# Designing a nanobody against an ArsR/SmtB family transcription factor

The target is an ArsR/SmtB family transcription factor from Actinomycetes.

Target: MFSEAELQAVFRALSNPARRQMLAWLKEPMGFPGQELDDVEIGVCVTDIQQRAGLSQPTTSQYLAMLRQAGLVVATRRGKWTYYRRDEANIARLLKTLSDVF

Starting nanobody, numbered sequentially: QVQLQESGGGLVQAGGSLRLSCAASGNIGFIGRMGWYRQAPGKEREFVAGINYRGYTKYADSVKGRFTISRDNAKNTVYLQMNSLKPEDTAVYYCAVLQWGRGTIGEVQEYWGQGTQVTVSS

Folding the sequences together gives this model.
């Protein structure tokens, strides 16, 4: 179950529409052009997320870091590229906690 | 609009080589994927090779080990080096590009070239 501190981090991370949109896009990594040519299981490259969002690279990186700190996504480095994917197990645990509390 | 211009096709003897080029111009956004497809007479268009902006590639089984795709991001150009050509490689070769359009939330845009004929004689 999530602690009160963990729930606070989640609510903070999800308070912004762009961050919620990033999390939603990561449900379908094959929606990013050229992703099929790479290892889709490690996630979507930050540059792809940035380009789809139309945000600056620093803003995109900051938003993804907030989602990671909240336990919603996992980062993987591969060479000079950083990939993000959803932490589906932790998201399921979050949803269970929310259902029990609210 | 993005315009795609293929070049490098022609007639070649079996066992020979050709190098195709495709240059993108116009309202270029972020080109995530470039690729080559081919269509022989009376057949459906088929995937040949693809490359993404990170340099990862995929090839159709029929061309693996003989064809090499590469891209020059500074020139917005994709290449297909075709070695050990066979009569069954005879087709019109098409360049394709997938890009994000410009803006806060972009949609995927797909563009195709006009095609270039490759003919491999026995």
């Amino acid at each position: 179950m999530f602690s009160e501190a963990e729930l606070q981090a989640v609510f903070r991370a999800l308070s912004n529409p762009a961050r919620r949109q990033m999390l939603a896009w990561l449900k379908e990594p094959m929606g990013f052009p050229g992703q099929e040519l790479d290892d889709v299981e490690i996630g979507v490259c930050v540059t792809d997320i940035q380009q789809r969002a139309g945000l600056s690279q620093p803003t995109t990186s900051q938003y993804l870091a907030m989602l990671r700190q909240a336990g919603l996504v996992v980062a993987t480095r591969r060479g000079k590229w950083t990939y993000y994917r959803r932490d589906e197990a932790n998201i399921a645990r979050l949803l269970k906690t929310l259902s029990d509390v609210f | 609009q993005v315009q795609l211009q293929e070049s490098g096709g022609g007639l070649v003897q079996a066992g020979g080589s050709l190098r195709l080029s495709c240059a993108a111009s116009g309202n270029i956004g972020f080109i995530g994927r470039m690729g080559w497809y081919r269509q022989a007479p009376g057949k459906e268009r088929e995937f040949v090779a693809g490359i993404n902006y990170r340099g990862y590639t995929k090839y159709a089984d029929s061309v693996k080990g003989r064809f090499t795709i590469s891209r020059d991001n500074a020139k917005n150009t994709v290449y297909l080096q075709m070695n050990s050509l066979k009569p069954e490689d005879t087709a019109v070769y098409y360049c394709a590009v997938l890009q994000w359009g410009r803006g806060t939330i972009g949609e995927v845009q797909e563009y195709w070239g006009q095609g270039t004929q490759v003919t491999v004689s026995s």

All structures and outcomes here are computed predictions, untested by experiment.

## Arg54 to Trp and Thr104 to Gln

What happens when both CDR2 and CDR3 gain bulk?

Prediction: The variant is far less likely to bind than the starting design, with no reliable pose. The binder's Arg54 forms salt bridges with the target's Asp38 and Asp48, which neutral tryptophan cannot do. Thr104 only grazes the target, but neither mutation is tested alone.

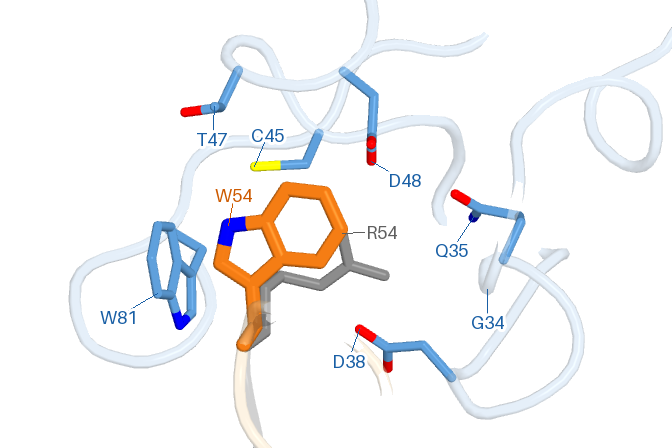
Arg54 to Trp overlaid on the earlier pose near the target's Asp38, Asp48 and Trp81, with the old side chain gray, the new orange and the target blue. Each close-up shows one of several predicted models, with close polar atoms joined by dashes; only those that persist from model to model count as bonds in the text.

## Gly106 to Pro

How does proline suit CDR3?

Prediction: Binding is expected to weaken sharply, and the model finds no convincing complex. Gly106 only brushes the target's Arg52, so proline's rigid backbone may matter more than any lost contact.

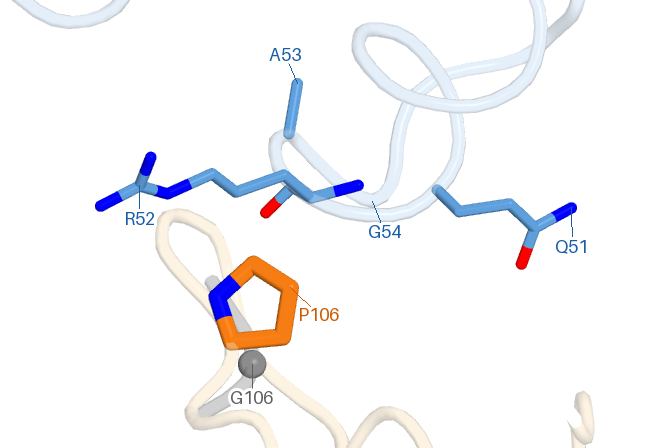
Gly106 to Pro overlaid on the earlier pose near the target's Gln51 and Arg52.

## Arg54 to His

Can histidine stand in for arginine?

Prediction: Binding becomes far less likely, by the model, and the pose is uncertain. Shorter and mostly uncharged, histidine probably cannot replace arginine's salt bridges or its reach to the target's Tyr83.

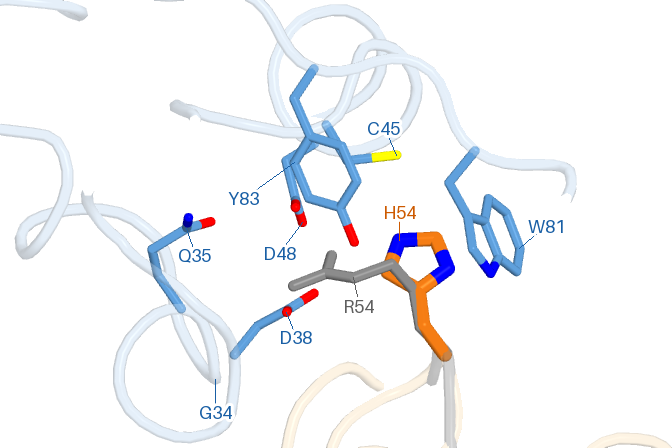
Arg54 to His overlaid on the earlier pose near the target's Asp38, Asp48 and Tyr83.

## Ile51 to Glu and Val108 to Leu

What about an acid in CDR2 and a longer side chain in CDR3?

Prediction: The pair is predicted to weaken binding, leaving no dependable pose. Ile51 hardly meets the target, while Val108 rests on the target's Pro33. A charge at 51 might disturb the nanobody's fold, though leucine could also be responsible.

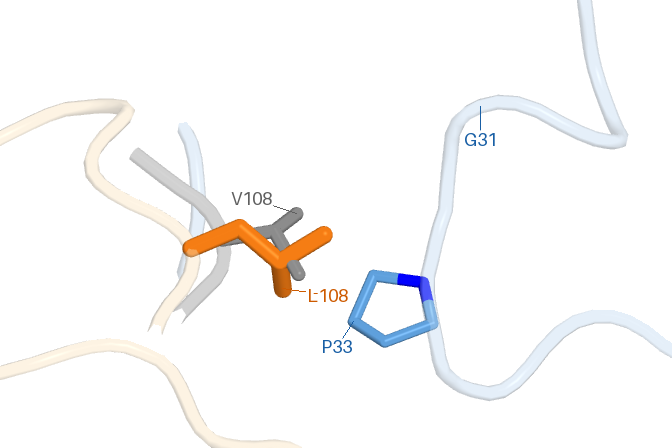
Val108 to Leu near the target's Gly31 and Pro33.

## Ile105 to Gly

What does removing this CDR3 side chain do?

Prediction: It is predicted to strengthen binding, and the variant becomes the current lead. Ile105 lies against the target's Trp25, whereas glycine makes no lasting contact. The contacts don't explain the gain; perhaps the loop settles more easily.

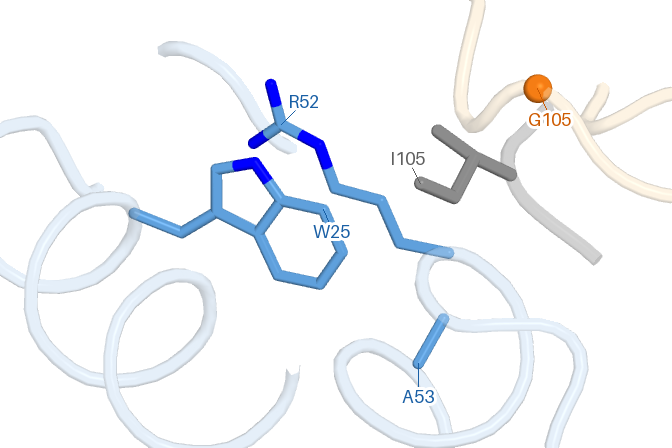
Ile105 to Gly near the target's Trp25 and Arg52.

## Gly50 to Lys and Tyr56 to Leu

How does CDR2 fare with a new charge and without this ring?

Prediction: The variant is less likely to bind than the current lead, by the model. Lys50 gains a salt bridge to the target's Glu36, but Leu56 loses tyrosine's packing against Leu37 and Asp38. The binder's Lys58 also lets go of Glu36 and Leu37. Together, these losses may outweigh the new bridge.

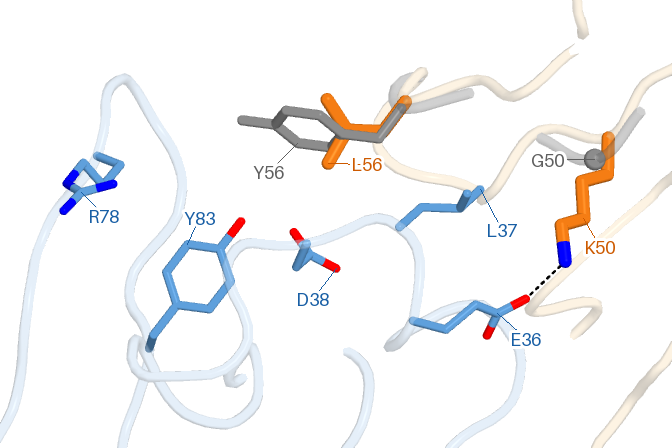
Gly50 to Lys and Tyr56 to Leu near the target's Glu36, Leu37 and Asp38.

## Arg54 to Thr and Trp100 to Tyr

What if both side chains get smaller?

Prediction: Modelled binding weakens greatly, with no trustworthy pose. Trp100 in CDR3 covers the target's Phe32, Pro33, Gln51 and Arg52. Given the histidine result, losing Arg54 is the likelier cause, though the effects are not separated.

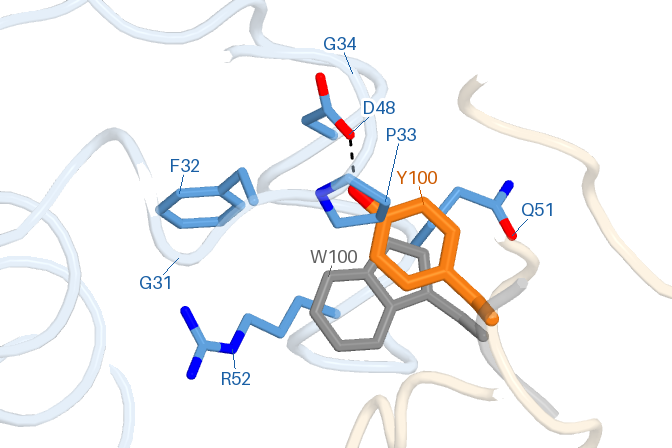
Trp100 to Tyr near the target's Phe32, Pro33, Gln51 and Arg52.

## Asn52 to Glu and Tyr56 to Ala

How do an acid and a methyl group suit CDR2?

Prediction: The model makes binding far less likely and cannot place the nanobody with confidence. Asn52 hydrogen-bonds to the target's Gly34 backbone, and Tyr56 leans on Leu37 and Asp38. Glutamate may be repelled by this acidic target loop, while alanine offers little packing surface.

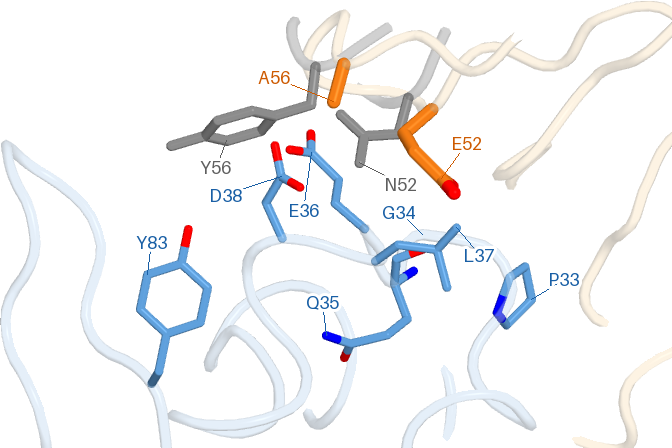
Asn52 to Glu and Tyr56 to Ala near the target's Gly34, Leu37 and Asp38.

## Val108 to Ala

Does size matter at this CDR3 position?

Prediction: Alanine is predicted to weaken binding. Like valine, it touches the target's Pro33, but it probably buries less of the proline ring.

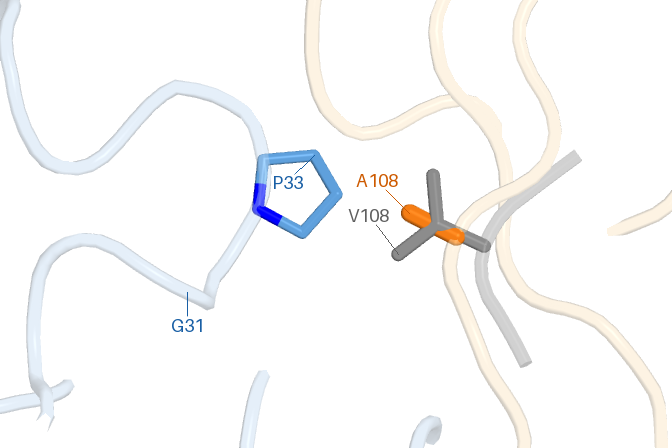
Val108 to Ala near the target's Gly31 and Pro33.

## Trp100 to Tyr and Val108 to Ile

What do a hydroxyl and an extra carbon bring to CDR3?

Prediction: This variant is more likely to bind, by the model, and becomes the current lead. Tyr100 keeps tryptophan's contacts and adds a hydrogen bond to the target's Asp48. Ile108 holds the target's Pro33 and also reaches its Arg52. Either could supply the gain, which comes even as the binder's Arg54 loses its bridge to Asp38.

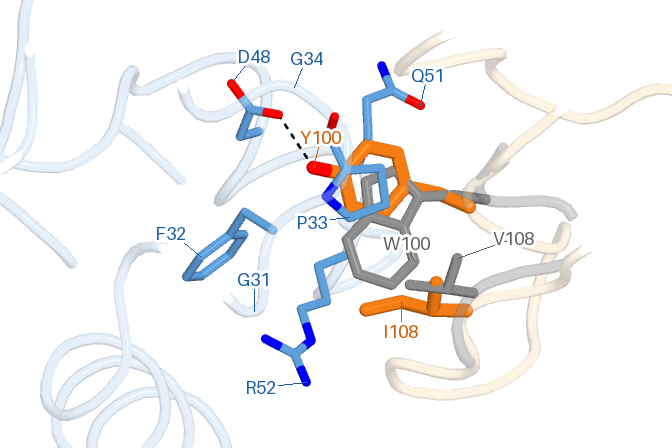
Trp100 to Tyr and Val108 to Ile near the target's Pro33, Asp48 and Arg52.

## Lys58 to Ser and Leu98 to Phe

What follows from trimming CDR2 while adding a ring to CDR3?

Prediction: The pair is expected to strengthen binding and is carried forward as the current lead. Lys58 has no stable contact by now, whereas serine touches the target's Leu37. Phe98 replaces leucine against the target's Pro33, and aromatic rings often stack well on proline. The binder's Tyr100 also trades its Phe32 contact for a hydrogen bond to the target's Gly34 backbone. Neither mutation can take sole credit.

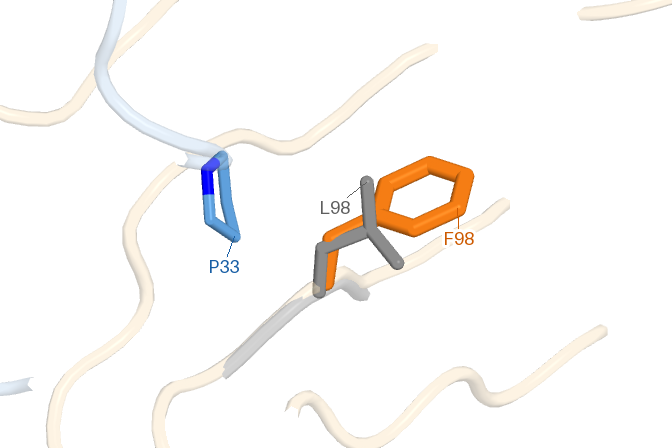
Leu98 to Phe beside the target's Pro33.

## Arg33 to Lys and Gly103 to Leu

How do a different base in CDR1 and more bulk in CDR3 fare?

Prediction: Together they are predicted to weaken binding. The binder's Arg33 hydrogen-bonds to the backbone of the target's Pro33 and Gln35, while lysine merely rests on Pro33. Leu103 finds no steady partner, and the binder's Tyr100 loses its bond to Gly34. The lost backbone bonds are a plausible cause.

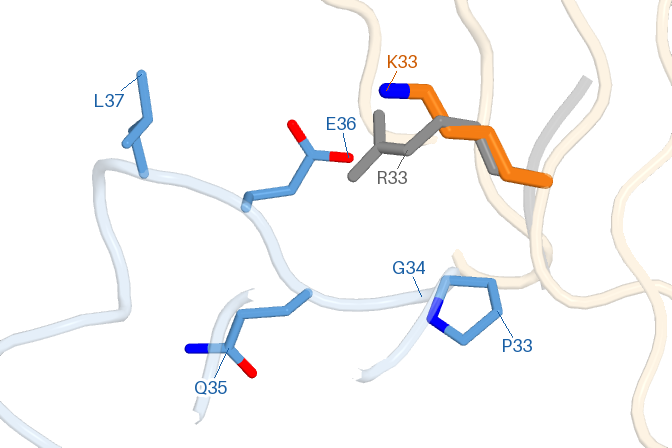
Arg33 to Lys near the target's Pro33, Gly34 and Gln35.

## Tyr53 to Ser and Gly103 to Pro

What happens with a small hydroxyl in CDR2 and proline in CDR3?

Prediction: Binding is far less likely, by the model, and no clear pose emerges. Tyr53 sits against the target's Gly34, Thr47 and Trp81 and hydrogen-bonds to Asp48. Serine is probably too short to do this, and proline may also distort CDR3.

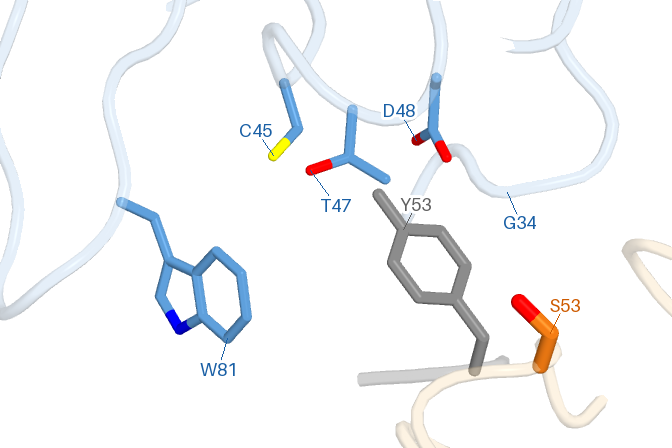
Tyr53 to Ser near the target's Thr47, Asp48 and Trp81.

## Arg54 to Lys

Can lysine do arginine's job?

Prediction: Expected binding is about the same, and the current lead keeps arginine. Lysine retains the salt bridge to the target's Glu36, packing on Trp81 and the hydrogen bond to Tyr83, though it drops Gly34, Cys45 and Asp48. A long, positive side chain seems to be what matters.

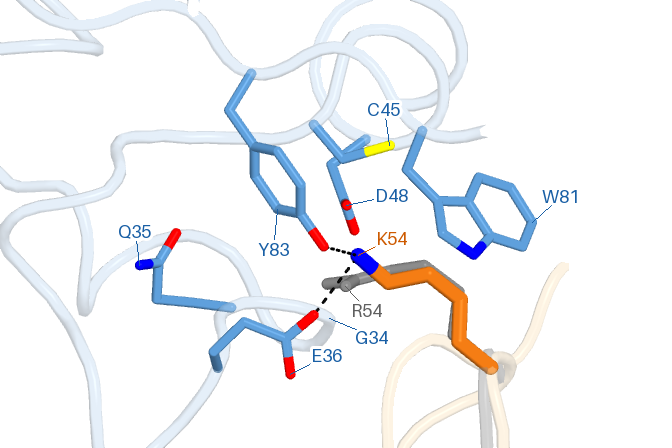
Arg54 to Lys near the target's Glu36, Asp48, Trp81 and Tyr83.

## Gly106 to Asp

How does an acid fare near the target's Arg52?

Prediction: Modelled binding weakens. Gly106 now makes a backbone hydrogen bond to that arginine; aspartate loses it and touches the target's Trp25 without forming a salt bridge. Like the proline result, this suggests that glycine's backbone freedom matters.

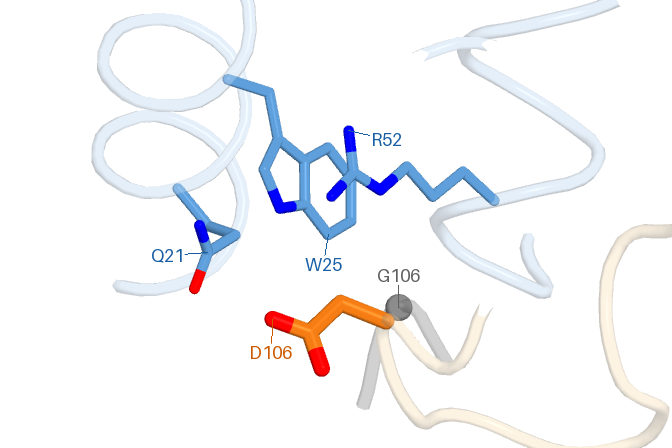
Gly106 to Asp near the target's Trp25 and Arg52.

## Tyr53 to Gly and Gly103 to Tyr

What if these positions exchange residues?

Prediction: The swap is predicted to weaken binding severely, leaving the pose unresolved. Glycine removes the ring that meets the target's Thr47, Asp48 and Trp81, and tyrosine may crowd CDR3. Both Tyr53 variants also alter Gly103, so the cause remains ambiguous.

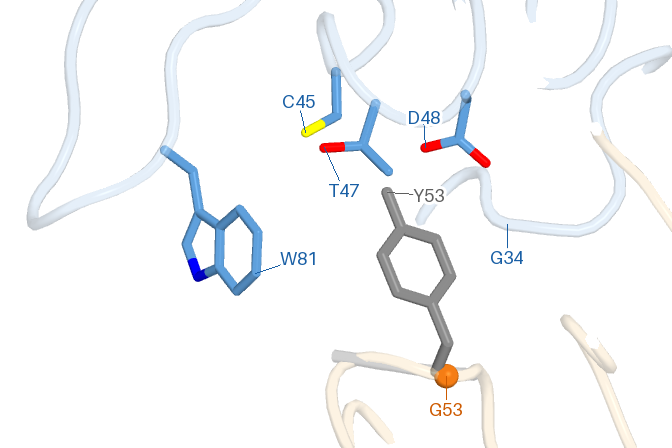
Tyr53 to Gly overlaid on the earlier pose near the target's Thr47, Asp48 and Trp81.

## Phe30 to Leu

Does CDR1 need a ring here?

Prediction: Leucine makes binding less likely, by the model. Phenylalanine spans the target's Thr47 and Gln51, whereas leucine reaches only Gln51, suggesting that the broader surface helps. The binder's Arg33 also loses its bond to the target's Gln35.

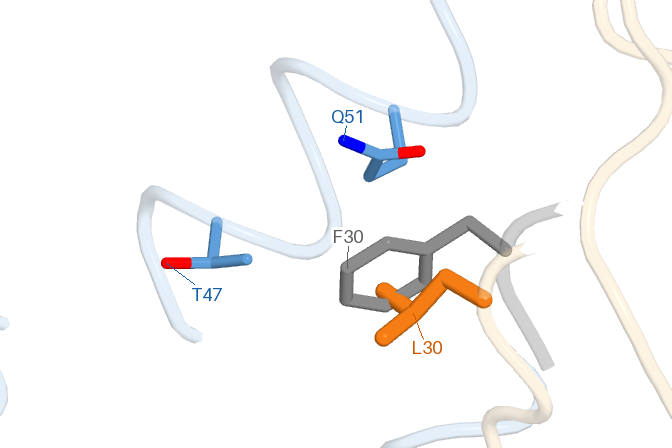
Phe30 to Leu near the target's Thr47 and Gln51.

## The final design

The best design carries Lys58 to Ser, Leu98 to Phe, Trp100 to Tyr, Ile105 to Gly and Val108 to Ile. The model places it confidently and finds it far more likely to bind than the start.

Final nanobody: QVQLQESGGGLVQAGGSLRLSCAASGNIGFIGRMGWYRQAPGKEREFVAGINYRGYTSYADSVKGRFTISRDNAKNTVYLQMNSLKPEDTAVYYCAVFQYGRGTGGEIQEYWGQGTQVTVSS

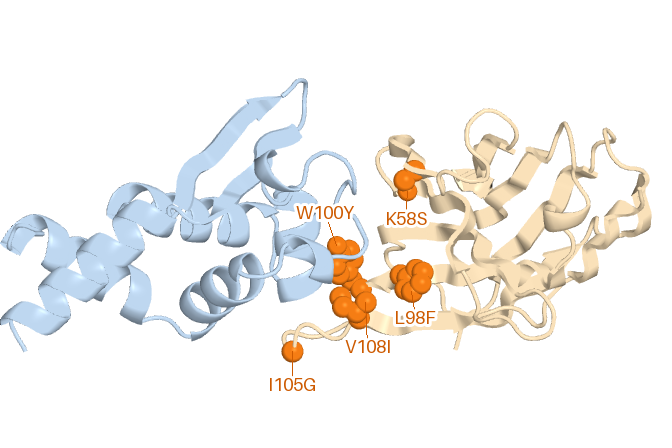
The final complex, with the target pale blue, the binder pale orange and the mutated side chains as orange spheres.

## What this target wants

The predictions favor a long, positive side chain at binder position 54, facing the target's Glu36, Asp48 and Trp81. They also favor rings: Phe30 against the target's Thr47 and Gln51, and Tyr53 and Tyr100 hydrogen-bonding to Asp48.

Along the target's loop from Pro33 to Leu37, the preferred design uses binder Phe98 and Ile108 to cover the proline, Arg33 and Asn52 to bond to the backbone, and Tyr56 and Ser58 to pack alongside. Support for these, and for both tyrosines at Asp48, comes from paired mutations and is less certain.

In CDR3, the predictions favor glycine at 105 and 106, and tentatively at 103. They argue against losing the charge at 54, shrinking 30 or 108, and, with less certainty, trimming Tyr53 or Tyr56 or placing acids at 51 or 52.